A binder for this site has to cover exposed nonpolar side chains and loop backbone while working around the arginines and carboxylates beside them, groups that are costly to strip of water. The target is a pyruvate/ketoisovalerate oxidoreductase catalytic domain-containing protein, possibly just one domain of it, and the binder is a helical minibinder of 79 residues.

Target sequence: MKSMNLLVTGVGGQGVVLASDIIGETALAAGFDVKKTDTLGMAQRGGSVVSHVRLAEKVWSPLIKEGEADLLLAFEKLEAARWSHHLKPGAIVIINSYEQPPQSVSLGQEKYPTDKEIIAALKRRTDKIYFIDGNKRAKELGNVRTLNLFMLGCFAAFAPLEDKVWQESISRRMPENIREINLKAFEMGRKEIEGVRIGKS

Starting binder: MTEKQREILEEIVKSFLKQAKEEGKDDDKVINKVLVDAYFEVMDVLGSELSQEDIEFVVEVFDKLWKNKELVKKIYEEL

Co-folded model of the target and the binder:
Amino acid sequence: MKSMNLLVTGVGGQGVVLASDIIGETALAAGFDVKKTDTLGMAQRGGSVVSHVRLAEKVWSPLIKEGEADLLLAFEKLEAARWSHHLKPGAIVIINSYEQPPQSVSLGQEKYPTDKEIIAALKRRTDKIYFIDGNKRAKELGNVRTLNLFMLGCFAAFAPLEDKVWQESISRRMPENIREINLKAFEMGRKEIEGVRIGKS
Amino acid sequence: MTEKQREILEEIVKSFLKQAKEEGKDDDKVINKVLVDAYFEVMDVLGSELSQEDIEFVVEVFDKLWKNKELVKKIYEEL
């Protein structure tokens, strides 16, 4: 029996909330207690999105406090750094190597950090950092919108949840015409993390 | 779904189709990709507020849009 405090972060339009909803639904189906809360934005693109997902035998509140996150699943690089203070020592960080500068950067008010700077911020908390090119993999599948299910697959490699329960939860959340490609994206993401862990140990 | 949530759903779908129209994109395959993008935006904006029943309703709406190209074309032309 395990518990997990998960942050799912990114920018509007990447499918952060859908991914975190599927995680919560899958964990509930597997017998965990689950609480989550999300940042809400009305038809907003490029804005910061974060989902707090807590799963355990019993969960009392949805919010993950500073230093309490076991895993950060980040769909965008700056968002990963933005939430680094929430990481437990030794937390797992899965980062999509995708850059979408906020308006403050575009207006010259701040600078988008380098990969080295992002990694340095995260390394104050953990060495378990996985940089994945999910946008490239989604493009190879023929639909960039499969990014969220690809990233979900990467998460699933660390989650104590059965593949059959994942597949059922995903299928309920997908319109029929995109169900197969999103299930493929999920499996591709799981295999990507397995390949990285083997090749880098 | 609340009336406000239905308005947001409609606004997102129309916004994505309107942007496609402004870019001169009218090919069926391209419009279907636009509708997929709209689906994910709806779920990003509304997903945490919706019950499982409402989520299934949204999935059904997009299944109908995908299957009924004449309806989508009519909406597109009216924008």

Nothing here is measured: the structures are computed, and each change is judged by how a model rates the predicted interface. Changes always refer to binder residues. Each variant is built on and compared with the best design so far, which I call the baseline.

Y39V, in helix 2, ranks worse than the starting design. The tyrosine lies against target P175 and I178 and hydrogen bonds to the backbone of target R173. Valine has neither the reach nor the hydroxyl to do this, which may explain the drop, although the variant cannot be placed reliably enough to read its contacts.

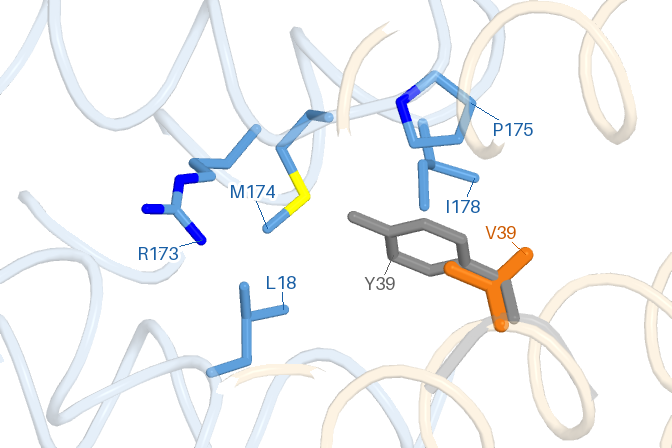
Y39V is overlaid on the baseline pose near target R173, P175 and I178, with the old side chain in gray, the new one in orange and target residues in blue. Each close-up shows one of several predicted models, with close polar atoms joined by dashes; the description keeps to bonds found in a majority of the models.

With D37N+V45L, the ranking hardly moves and the baseline stays. Binder D37 forms a salt bridge with target R145, and asparagine keeps a hydrogen bond there, so a neutral polar partner seems acceptable. Further along helix 2, leucine only grazes target M42, which the valine rests against. Binder W66 also gains a hydrogen bond to target N177, so small gains and losses may cancel.

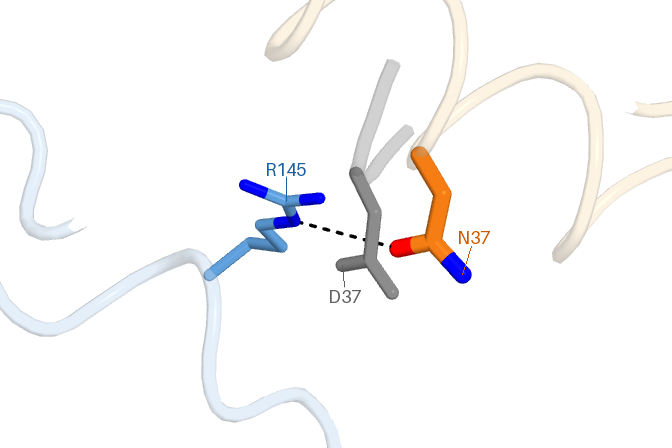
D37N is shown beside target R145.

Y39H+V59W comes out far behind in the prediction. In the baseline, binder Y39 and V59, the latter on helix 3, both touch target P175. Histidine is shorter and more polar than tyrosine, while tryptophan is much bulkier than valine. Either could spoil the fit around the proline, but there is no dependable model of the complex to check.

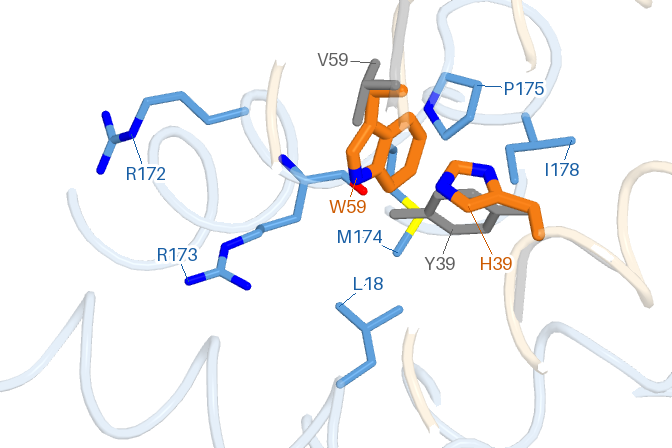
Y39H+V59W is laid onto the baseline pose near target L18, R173, M174, P175 and I178.

F40N+E49Y ranks lower. Binder F40 sits among target L18, R145, M174 and I178, whereas E49, also on helix 2, has no lasting contact. Replacing a large ring with a small amide in these greasy surroundings is the likelier cause. That remains an inference, since the changes come together and the variant's placement is uncertain.

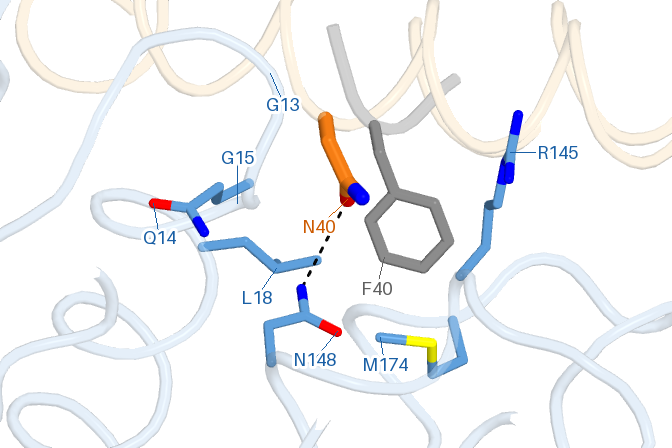
F40N appears with target G13, Q14, G15, L18, R145, N148 and M174.

For S15Q+I55D, the result is a worse ranking. Binder S15, on helix 1, makes no consistent contact in this baseline, while I55, on helix 3, leans on target R173. An aspartate might seem a natural partner for arginine, but it gives up nonpolar surface and brings negative charge toward target E25. The prediction settles on no clear arrangement, and S15Q may contribute too.

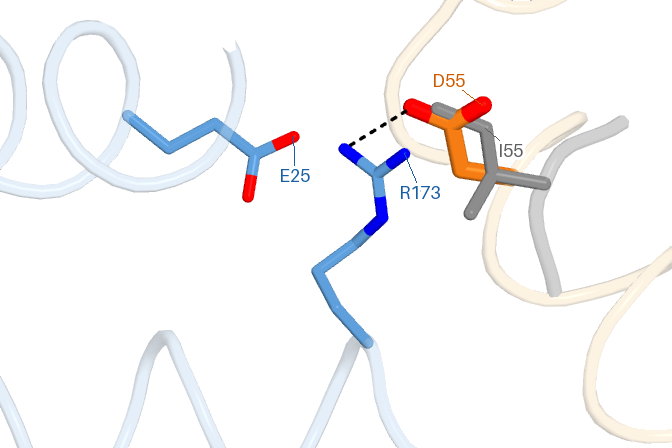
I55D is drawn with target E25 and R173.

I55V alone ranks about level with the baseline and is not kept. Valine rests against target R173 as isoleucine does, which suggests that the extra carbon of isoleucine adds little here.

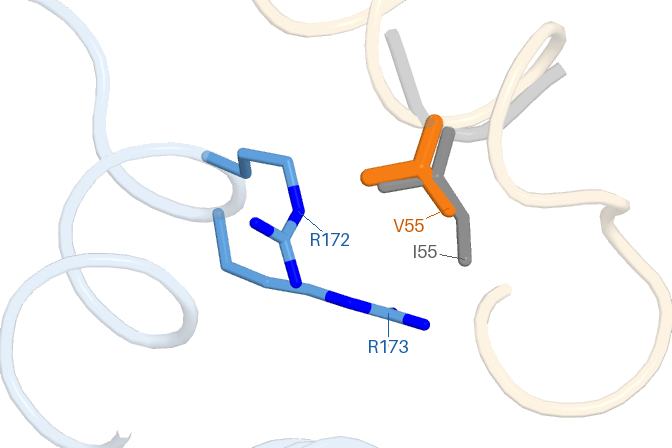
I55V is shown near target R172 and R173.

V59D ranks far worse. This single change replaces the valine lying on target P175 with a carboxylate, and no well-defined complex emerges. The proline ring offers no hydrogen bond donor, so an aspartate pressed against it would probably lose water with nothing in return.

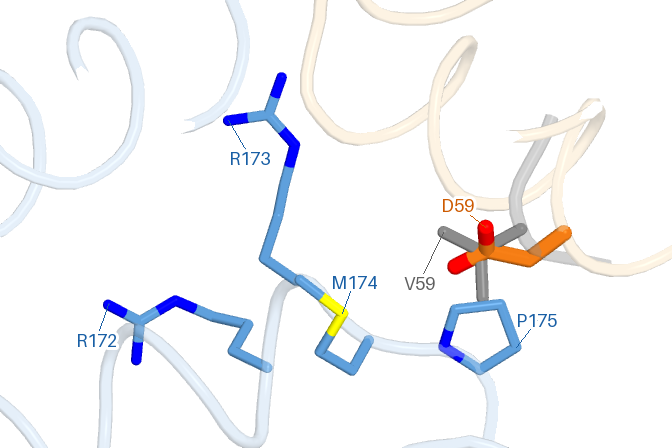
V59D is seen alongside target R172, R173, M174 and P175.

K33Q+I55K ranks far better and becomes the baseline. On helix 2, Q33 hydrogen bonds to target N143, where the old lysine has no regular partner. On helix 3, K55 preserves the contact with target R173 and adds a salt bridge to target D21. Lysine plausibly suits the spot because its hydrocarbon stem can stand in for isoleucine while its amine reaches the acid. Binder E56 also comes to rest on target R172. Neither change is tested alone, so the credit belongs to the pair.

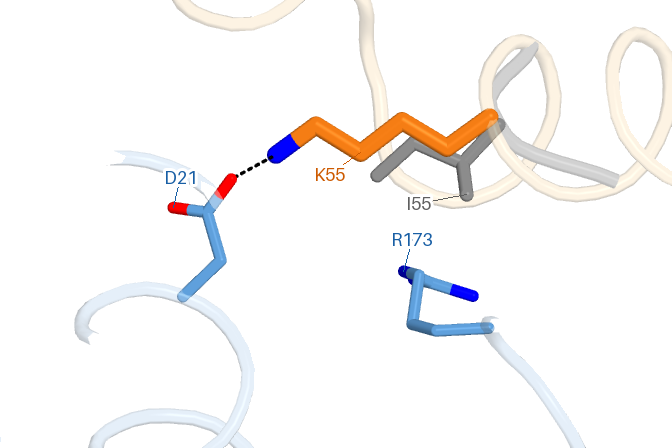
I55K is pictured with target D21 and R173.

V59Q falls far behind this new baseline in the prediction. The valine it replaces now lies against target R173, and the variant has no trustworthy pose. Since neutral glutamine fares badly just as aspartate does, charge is unlikely to be the whole problem. The position seems to prefer a compact nonpolar side chain.

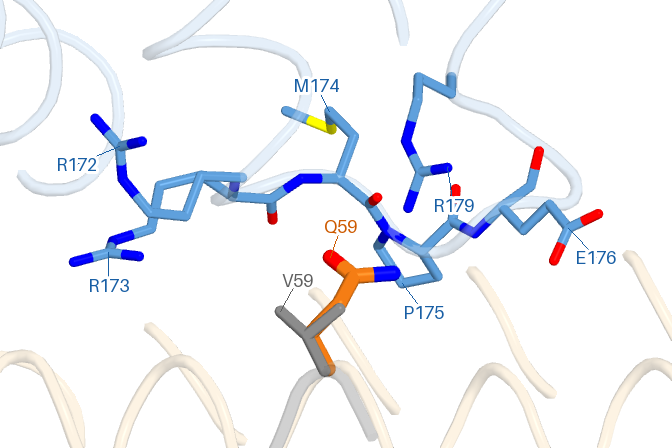
V59Q is superimposed on the baseline pose near target R173, M174, P175 and E176.

Q52E, in helix 3, leaves the ranking essentially unchanged, so glutamine stays. Binder Q52 only brushes target E25, R172 and R173. Glutamate makes a salt bridge with target R173 but also sits against the like-charged target E25, and the repulsion may offset the attraction.

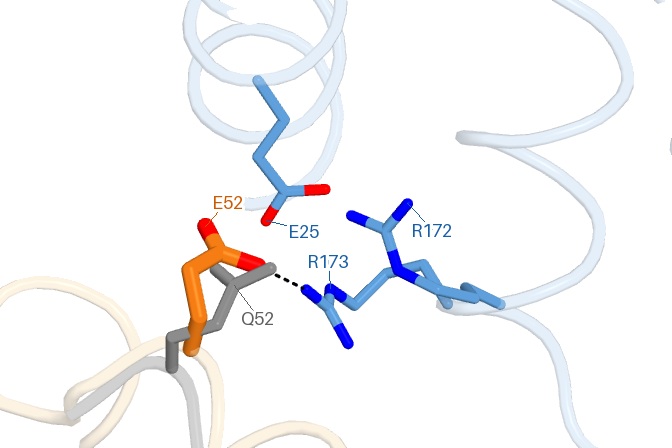
Q52E is shown among target E25, R172 and R173.

D37Y+Y39V ranks far lower. It removes both the carboxylate that pairs with target R145 and the tyrosine that touches target P175 and bonds to the R173 backbone. Where the replacements would sit is unresolved. Y39V is already unfavorable alone, but on a different baseline, so the share due to D37Y cannot be separated out.

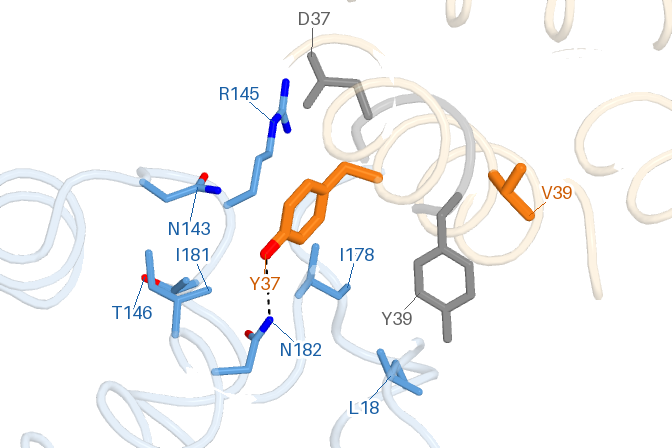
D37Y+Y39V appears with target L18, N143, R145 and I178.

Q33G+V34I comes out ahead in the prediction, and both changes are carried forward. Binder position 33 trades its hydrogen bond with target N143 for one from its own backbone to target R145. I34 lightly touches the same arginine, where valine has no persistent contact. Losing a side chain may let the arginine approach the helix more closely, though the isoleucine could matter as well.

Contacts shift elsewhere too. Binder F16 meets target R45, binder Y39 reaches target L18, and binder F40 picks up target G15 while leaving M174 and I178. The hydrogen bond from binder S48 to target D38 is lost. The gain may therefore reflect a wider resettling of the binder.

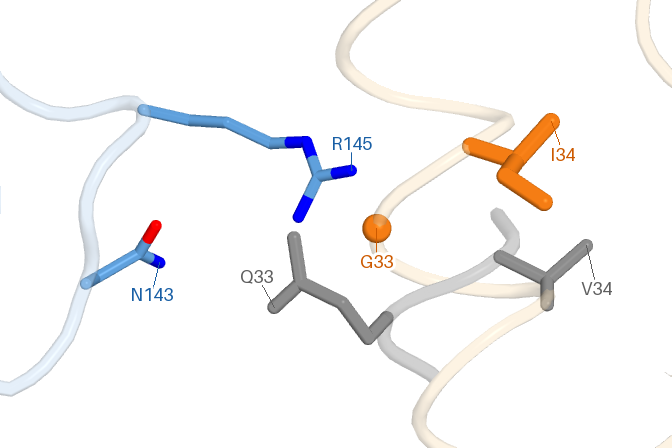
Q33G+V34I is drawn beside target N143 and R145.

E56D ranks higher and joins the baseline. The glutamate, on helix 3, only skims target R172 and R173, whereas aspartate forms salt bridges with both. Binder F40 also gains contact with target Q14. The charge is the same, so the benefit probably comes from geometry: the shorter side chain seems to hold its carboxylate where both arginines can use it.

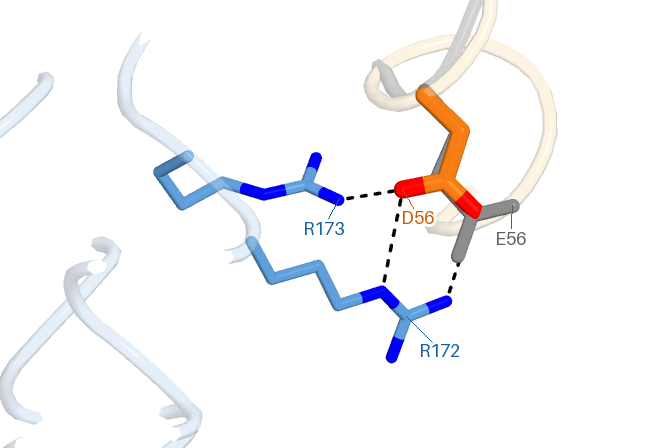
E56D is shown with target R172 and R173.

With G33A, the design ranks far worse. The backbone hydrogen bond to target R145 disappears, and alanine finds no stable contact in its place. Binder V36 also loses that arginine, and binder S15 and F16 lose target R45. New contacts from binder F40 to target R145 and I178, and from binder D56 to target R172, do not compensate. A methyl group may obstruct the close approach that glycine allows. Earlier baselines carry lysine or glutamine here, so any such restriction probably belongs to the present arrangement, with I34 and D56 in the binder.

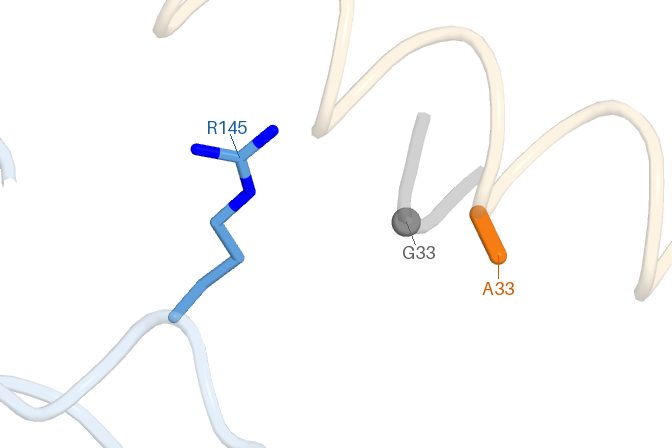
G33A is pictured next to target R145.

V59L+W66F, both in helix 3, ranks lower. Leucine keeps the valine's contacts with target R173 and P175 and adds M174, while phenylalanine touches target P175 and N177 as tryptophan does. These local contacts do not explain the drop. Further away, binder S15 and E41 lose their polar links to target R45, and binder F40 loses target Q14, so the altered packing may shift the binder at the expense of its other side.

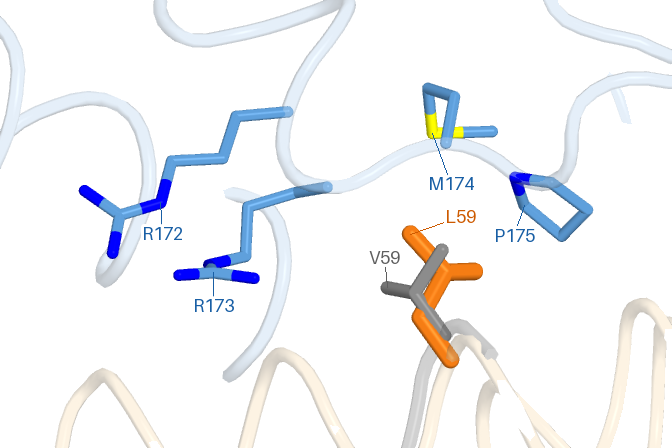
V59L is seen with target R172, R173, M174 and P175.

K67R ranks about the same as the baseline and is not adopted. Either side chain reaches from helix 3 to form a salt bridge with target E176, suggesting that the charge matters more than the group carrying it. Binder D44 loses contact with target L40 at no evident cost.

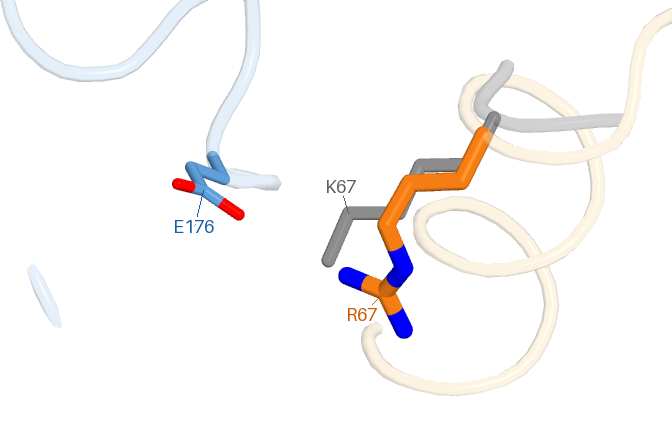
K67R is shown beside target E176.

The best design overall is the baseline reached with E56D. It differs from the start by K33G+V34I+I55K+E56D, ranks far better than the start, and has a confidently predicted interface.

Final binder: MTEKQREILEEIVKSFLKQAKEEGKDDDKVINGILVDAYFEVMDVLGSELSQEDKDFVVEVFDKLWKNKELVKKIYEEL

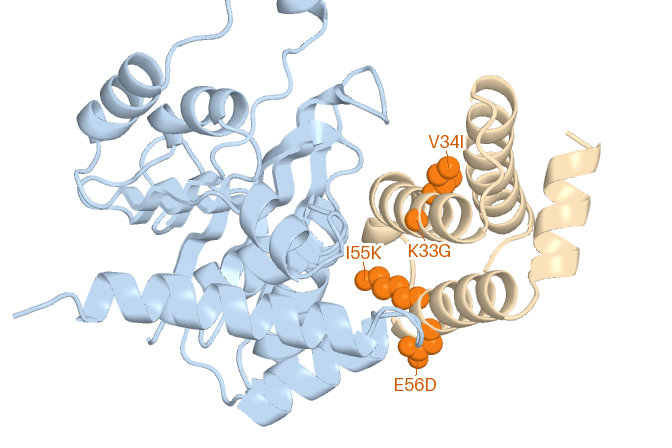
The whole final complex is shown with the target in pale blue, the binder in pale orange and the side chains that differ from the start as orange spheres.

For this target, the predictions favor a nonpolar center built from binder helices 2 and 3. That means tyrosine at 39, covering target L18 and P175 and bonding to the R173 backbone, and a compact hydrophobe such as valine at 59, against target R173 and P175. Phenylalanine at 40, lying on target Q14, G15, L18 and N148, also appears preferred, though the evidence comes from a paired change. Binder V36, M43 and W66 complete this surface in the model, but none is tested alone.

Around that center, they favor charges matched to the target in both sign and reach: lysine at 55 for target D21, aspartate at 56 for target R172 and R173, and lysine or arginine at 67 for target E176. Target R145 is well served by a polar partner at binder 37 and, in the final arrangement, by glycine at 33 alongside I34. Binder S15, F16, Q19 and E41 gather around target R45.

The predictions disfavor polar side chains at 59, valine in place of the tyrosine at 39, and even an alanine in place of the final glycine at 33. They also give little reason to chase extra contacts for their own sake, since neither a new salt bridge beside a like charge at 52 nor the added packing in V59L+W66F lifts the ranking.